The target is a histidine phosphatase family protein from Amycolatopsis.

Target sequence: MSCDVVLIRHAESVPPSPGKPDDPERPLTAAGVAAAELLAHELAAMNPTAVVSSPYRRAVATVEPAARKAGLEVMTRWELREWDSGLEPTPDYAGHYERSWADPDFARPGAESLRQLTARAMAAVDRLAAEHDGGVVLVGSHGTFVSRLLAGVRPGIGWPFSRDMPMPAVHRLRWPHENYPAPKAARSDRS

Starting minibinder sequence: MQAIKASERVAERLARLVREELGDEAWLFKLDDGSAYVYFRGSVDDLDISPDDNVEVWDVKGWY

Modelled complex:
Amino acid sequence: MSCDVVLIRHAESVPPSPGKPDDPERPLTAAGVAAAELLAHELAAMNPTAVVSSPYRRAVATVEPAARKAGLEVMTRWELREWDSGLEPTPDYAGHYERSWADPDFARPGAESLRQLTARAMAAVDRLAAEHDGGVVLVGSHGTFVSRLLAGVRPGIGWPFSRDMPMPAVHRLRWPHENYPAPKAARSDRS
Amino acid sequence: MQAIKASERVAERLARLVREELGDEAWLFKLDDGSAYVYFRGSVDDLDISPDDNVEVWDVKGWY
Repeated sequence: MSCDVVLIRHAESVPPSPGKPDDPERPLTAAGVAAAELLAHELAAMNPTAVVSSPYRRAVATVEPAARKAGLEVMTRWELREWDSGLEPTPDYAGHYERSWADPDFARPGAESLRQLTARAMAAVDRLAAEHDGGVVLVGSHGTFVSRLLAGVRPGIGWPFSRDMPMPAVHRLRWPHENYPAPKAARSDRS
Repeated sequence: MQAIKASERVAERLARLVREELGDEAWLFKLDDGSAYVYFRGSVDDLDISPDDNVEVWDVKGWY
């Protein structure tokens, strides 16, 4: 039995403050709120059976209008949170991210590698799919989380895909992913 | 979304320009060294920036 997993990158949020630890309570911008409200129509039309989200405010706020329209509560799961990169917020982030994508085993002290994030994302979605067998689960999350999950199950997903992902973005998958055993790029034997 | 780094004075002026000329939100984050970042939706190409403003610009869409 399978489950449809609808991965959602949160809508536009207030940007992180450079040089300070990121704030999981950053709200959506006014434009992000408007985009979440418009997105609710598309998401509710999928007849979701559950809405699950990262506990971060921006992710919850993105899926909450759809949950309300569908008559569902938003459940939170810590494992759906953004990549813990260990990098302090900086507008000059892109080179650091690109290096991590080129070397998925690299991790800053006390933080996650991208390989670890892929493993976390795959395990989280496996559990959600098992809990919601035969259903359609909306999954509110973040850009790097969604990109790494997709990279685990589709060829051709790399840093440019993650860099260019819109806010919000919606990616619907059958889970377990149908017809394509995932390449084990995040668990490469050469890693 | 882009981030512009400039002197605090220039960053404040650019934030006002975004709000008043583009009709858009802007976020200003002041640093201890007298500089600041301004974040906004869109591109610096849509702003009237003088060469003397001495700004640095990043695309930050893929980050958050």

Every structure and change in binding described here is predicted, not measured.

Problem: The starting design is the first template, the design to which edits are made. Is the target predicted to be bound less tightly after the binder edit A3P?

Solution: Yes, less tightly. A3, in the binder's first strand, rests against target P91, whereas proline finds no lasting contact. Binder K61 and G62 also lose backbone hydrogen bonds to the target. Proline lacks an amide hydrogen and may distort the strand. The template stays.

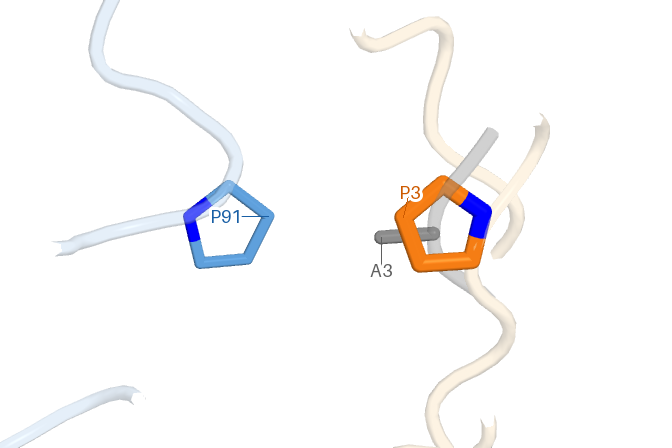
A3P beside target P91, with the old side chain gray, the new one orange and target residues blue. These views use one predicted model apiece and draw its polar contacts as dashes; the text goes by what most predictions agree on, which may be fewer bonds.

Problem: Could you check whether Y37S gives the target a stronger predicted partner than the template?

Solution: No, a weaker one. In the binder's third strand, Y37 lies against target P18 and P91, while serine only grazes P18. Aromatic rings pair well with proline rings, and serine is probably too short to span these two. Y37 stays.

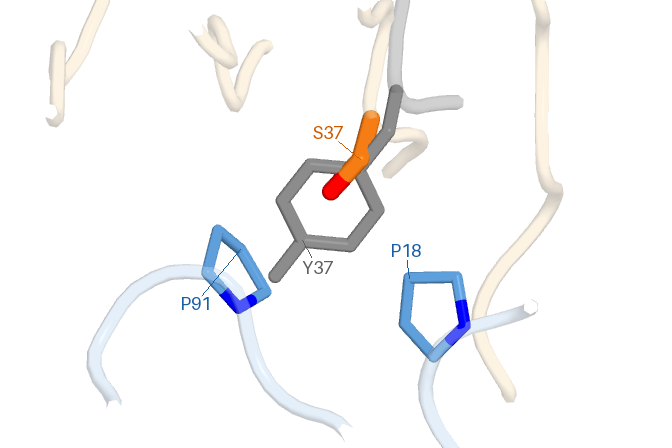
Y37S with target P18 and P91.

Problem: Which better describes the R41A variant as modelled: a stronger binder than the template, or a weaker one?

Solution: Neither; it is predicted to bind about equally. Binder loop residue R41 forms a salt bridge with target E12, which alanine hardly reaches. The bridge seems to add little, perhaps because water competes for both charges. The edit is set aside.

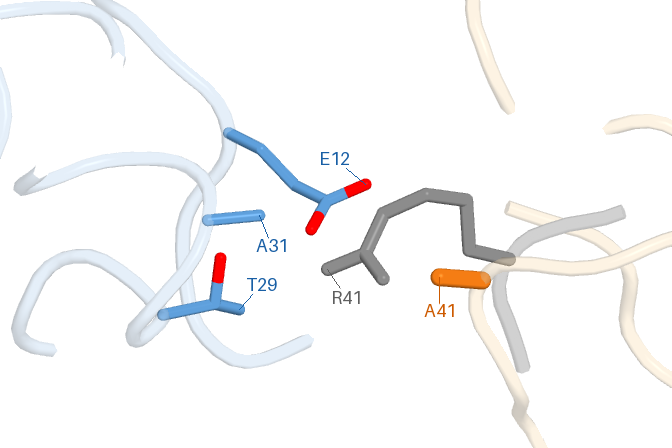
R41A near target E12, T29 and A31.

Problem: Should we expect the target to be bound less tightly after Y37N+R41H?

Solution: Yes, far less tightly. The binder can no longer be placed reliably, so there are no new contacts to compare. Earlier rounds suggest that losing its Y37 ring matters more than losing its R41 salt bridge, but this round cannot separate them. Neither edit is kept.

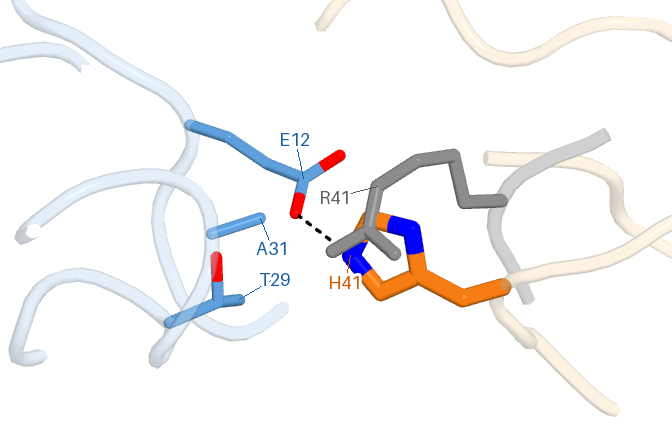
R41H near target E12, T29 and A31.

Problem: Can you tell whether E25Y+W58N gives the target a stronger predicted partner?

Solution: No, a weaker one. Binder loop residue E25 hydrogen-bonds to the backbone of target A30, which tyrosine merely brushes. In the fourth strand, W58 covers target P91 and D92, but asparagine reaches only P91. The binder shifts, its W63 gaining hydrogen bonds while its M1 leaves target E12 and P15. Either edit could be responsible, and both are dropped.

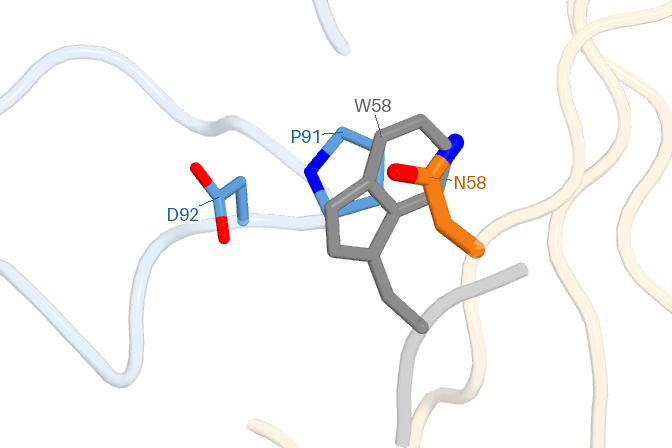
W58N with target P91 and D92.

Problem: Is the E25D variant modelled as a stronger binder than the template, or a weaker one?

Solution: Neither; the prediction is about the same. Aspartate keeps the charge but is shorter, and the hydrogen bond to target A30 disappears. That bond appears dispensable. The template is unchanged.

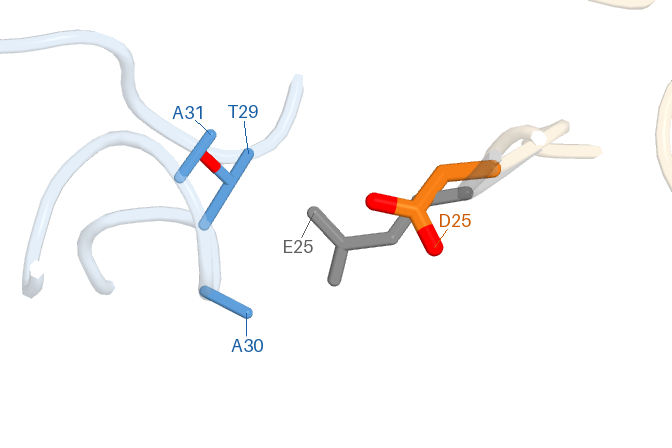
E25D near target T29, A30 and A31.

Problem: Will predicted binding be less tight after F29I+G62W?

Solution: Yes, less tight. At position 29 in the binder's second strand, isoleucine still touches target S17 and P18. At loop position 62, tryptophan keeps the backbone hydrogen bond to target Y93 but loses the one to R163. Binder M1 and K61 lose contacts too, although Y64 gains some. The loop may need glycine's flexibility, but neither edit is tested alone. Both are discarded.

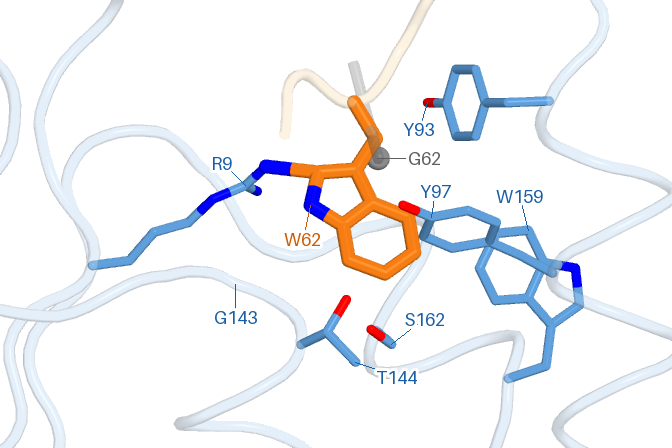
G62W among target residues including R9, Y93, Y97 and W159.

Problem: Could you work out whether Y37R+Y64F offers the target a stronger predicted partner?

Solution: No, a far weaker one. Arginine still lies against target P18 and P91, though it has no aromatic ring. The binder's terminal Y64 contacts target S13, P15, P16 and M167, and its backbone bonds to R9; phenylalanine gives these up and only skims target H10, R26 and R58. A loosened tail and a poorer match to the prolines may both contribute. The template stands.

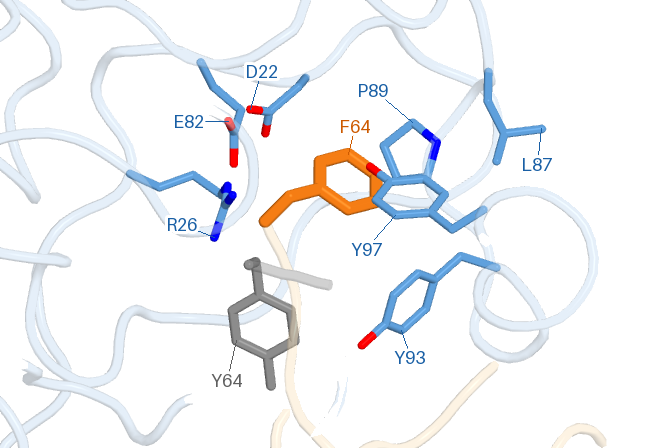
Y64F among target residues including D22, R26, E82 and Y97.

Problem: Which better describes R41W+W58Y in the prediction: a stronger binder or a weaker one?

Solution: Neither; it comes out about level. Tryptophan replaces the salt bridge to target E12 with packing, and tyrosine still covers target P91 and D92. The binder shifts, with hydrogen bonds gained at its W63 and lost at its K61 and G62. Another aromatic ring seems acceptable at 58, though the edits could offset each other. Neither is adopted.

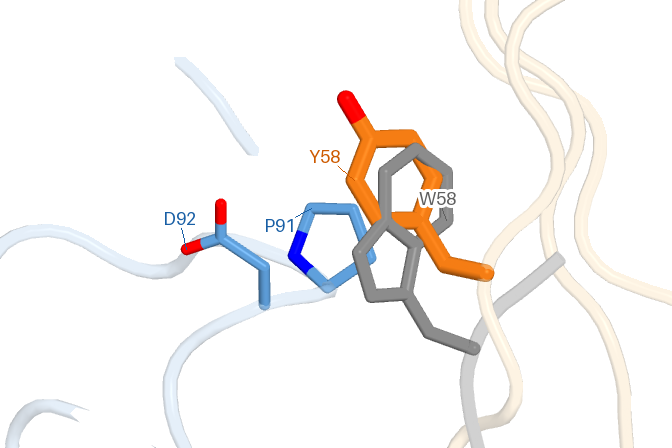
W58Y with target P91 and D92.

Problem: Is the target expected to be held less tightly after F29T+W58I?

Solution: Yes, less tightly. Threonine retains the contacts with target S17 and P18, while isoleucine keeps target P91 but loses D92. Binder K61 and G62 lose backbone hydrogen bonds as well. Removing two broad rings plausibly leaves the prolines less covered, though each edit's share is unknown. Both are dropped.

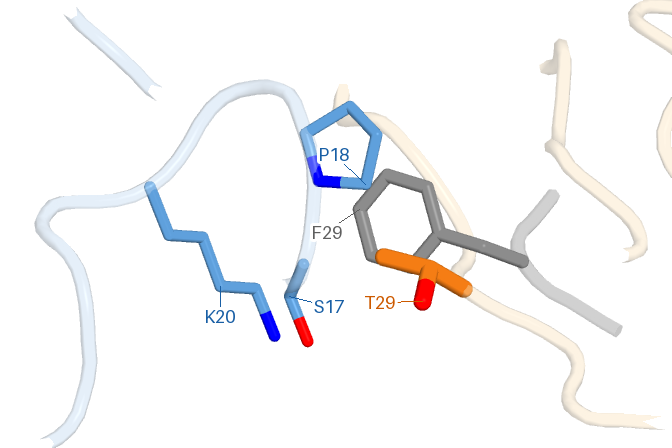
F29T near target S17, P18 and K20.

Problem: If you have a moment, does Y37W give the target a stronger predicted partner?

Solution: No, a weaker one. Like tyrosine, tryptophan meets target P18 and P91. Binder W27, Y39 and W63 gain contacts, while G62 loses its bond to target R163. The contacts do not clearly explain the result. Y37 stays.

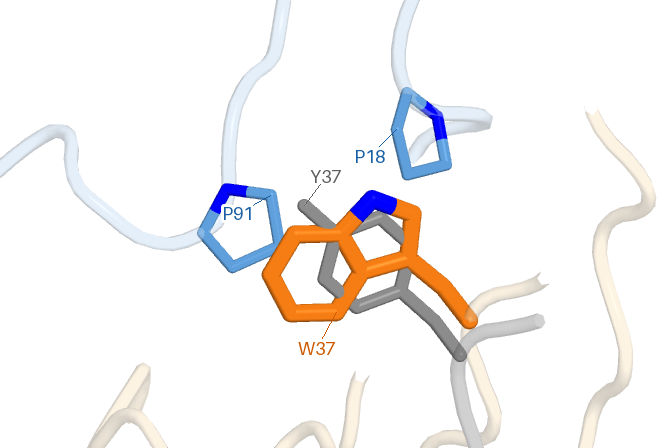
Y37W with target P18 and P91.

Problem: Is F29Y+L31E predicted to make a stronger binder than the template, or a weaker one?

Solution: A stronger one. Binder Y29 keeps the contacts with target S17 and P18, extends them to P15 and P16, and hydrogen-bonds to the P15 backbone, presumably through its new hydroxyl. Binder W63 also picks up target P91. Position 31, in the second strand, scarcely meets target P18 before or after. The contacts point toward F29Y, but its effect is not isolated. This variant becomes the template.

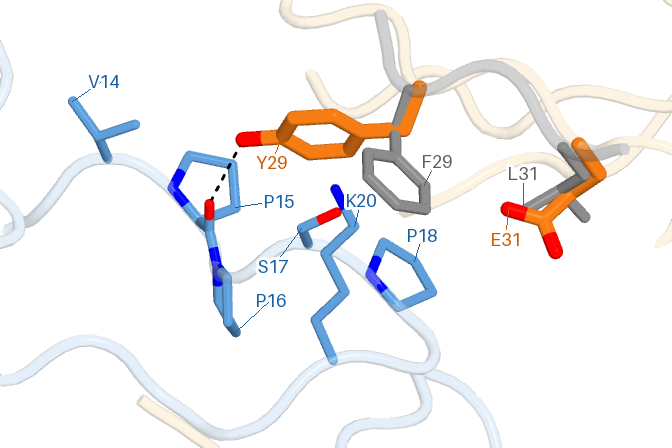
F29Y+L31E beside target V14, P15, P16, S17, P18 and K20.

Problem: Will the target be bound less tightly, by prediction, after Y39W+V60I?

Solution: Yes, less tightly. In the new template, third-strand Y39 touches target P15 and P18; tryptophan trades P18 for P91. At loop position 60, isoleucine adds target Y93 to valine's P91 contact. Despite some gains elsewhere, binder W58, K61 and W63 lose hydrogen bonds to target D92, R9 and Y93, respectively. The combined bulk may displace the binder's tail. Neither edit is kept.

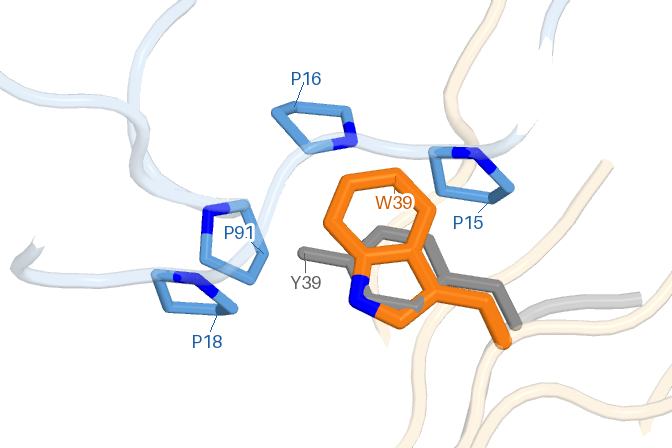
Y39W with target P15, P16, P18 and P91.

Problem: Could you check whether Y39F gives the target a stronger predicted partner?

Solution: Yes, a stronger one. Phenylalanine keeps tyrosine's contacts with target P15 and P18 and also reaches P91. The template's hydroxyl makes no hydrogen bond to the target, so a compact, wholly nonpolar ring probably suits these prolines better. Y39F joins the template.

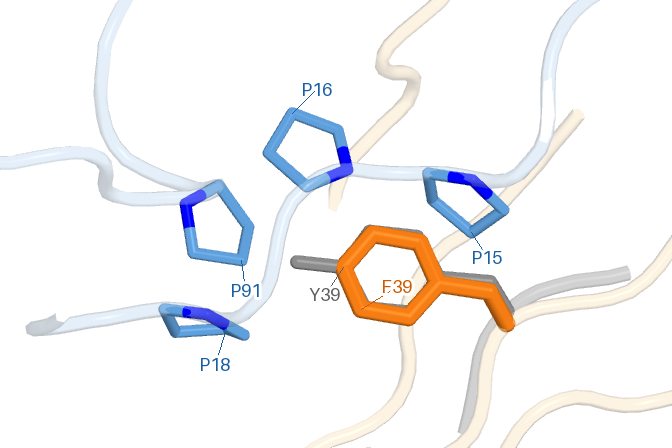
Y39F with target P15, P16, P18 and P91.

Problem: Which better describes K61A as computed: a stronger binder or a weaker one?

Solution: Neither; it is roughly equivalent. In the binder's tail, alanine loses lysine's packing and hydrogen bond with target D164 but keeps the backbone bond to target R9. The side chain seems to contribute little. The template retains K61.

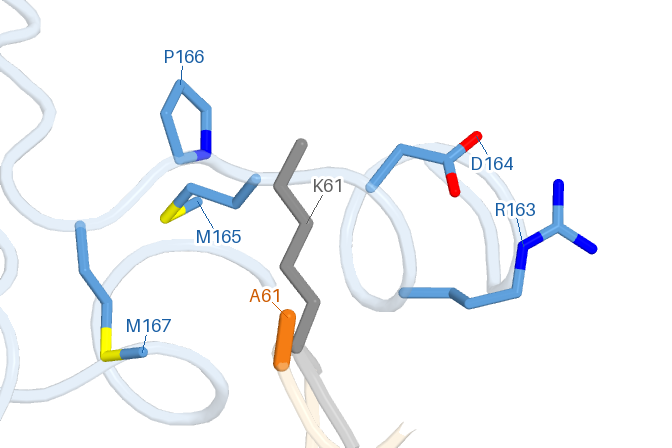
K61A near target R163, D164, M165, P166 and M167.

Problem: Is the target predicted to be bound less tightly after E25D+Y64I?

Solution: No, more tightly. Aspartate again gives up the hydrogen bond to target A30. Binder I64 keeps target P16, leaves R9, S13, P15 and M167, and now touches D22, while its backbone hydrogen-bonds to target R26 and R58. Those arginines would suit the chain's negatively charged end. Binder V60 gains target Y93, and W63 gains a backbone bond to target R9. Since E25D alone changes little on the starting template, Y64I is the likelier cause. Both edits are kept.

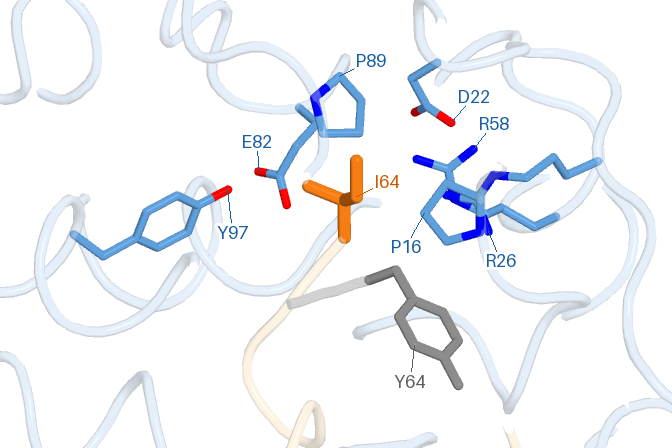
Y64I among target residues including P16, D22, R26 and R58.

This last template, carrying E25D+F29Y+L31E+Y39F+Y64I, is the best design overall. It is predicted to bind far better than the start, with a confidently modelled interface.

Final sequence: MQAIKASERVAERLARLVREELGDDAWLYKEDDGSAYVFFRGSVDDLDISPDDNVEVWDVKGWI

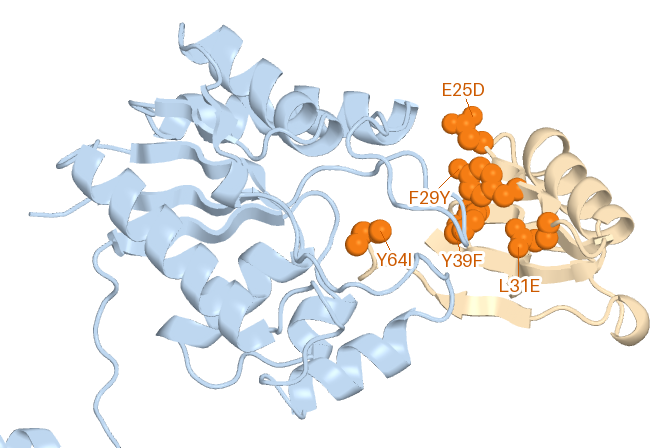
The final complex, with the target pale blue, the binder pale orange and side chains that differ from the start as orange spheres.

The predictions favor a binder that lays aromatic rings over target P15, P16, P18 and P91. On the binder, that means tyrosine at 29, where it can also bond to the target backbone, tyrosine at 37, phenylalanine at 39, and tryptophan or possibly tyrosine at 58, supported by M1, A3 and W27. They also favor a tail anchored by backbone hydrogen bonds, with glycine at 62, tryptophan at 63 against target P16, P89 and Y93, and isoleucine at 64 beside target R26 and R58. The binder's side chains at 25, 41 and 61 appear more forgiving.

The predictions argue against proline at binder position 3 and against either serine or tryptophan at 37. Less certainly, because the evidence comes from paired edits, they discourage removing the rings at 29 and 58, putting tryptophan at 39 or 62, and using phenylalanine at 64.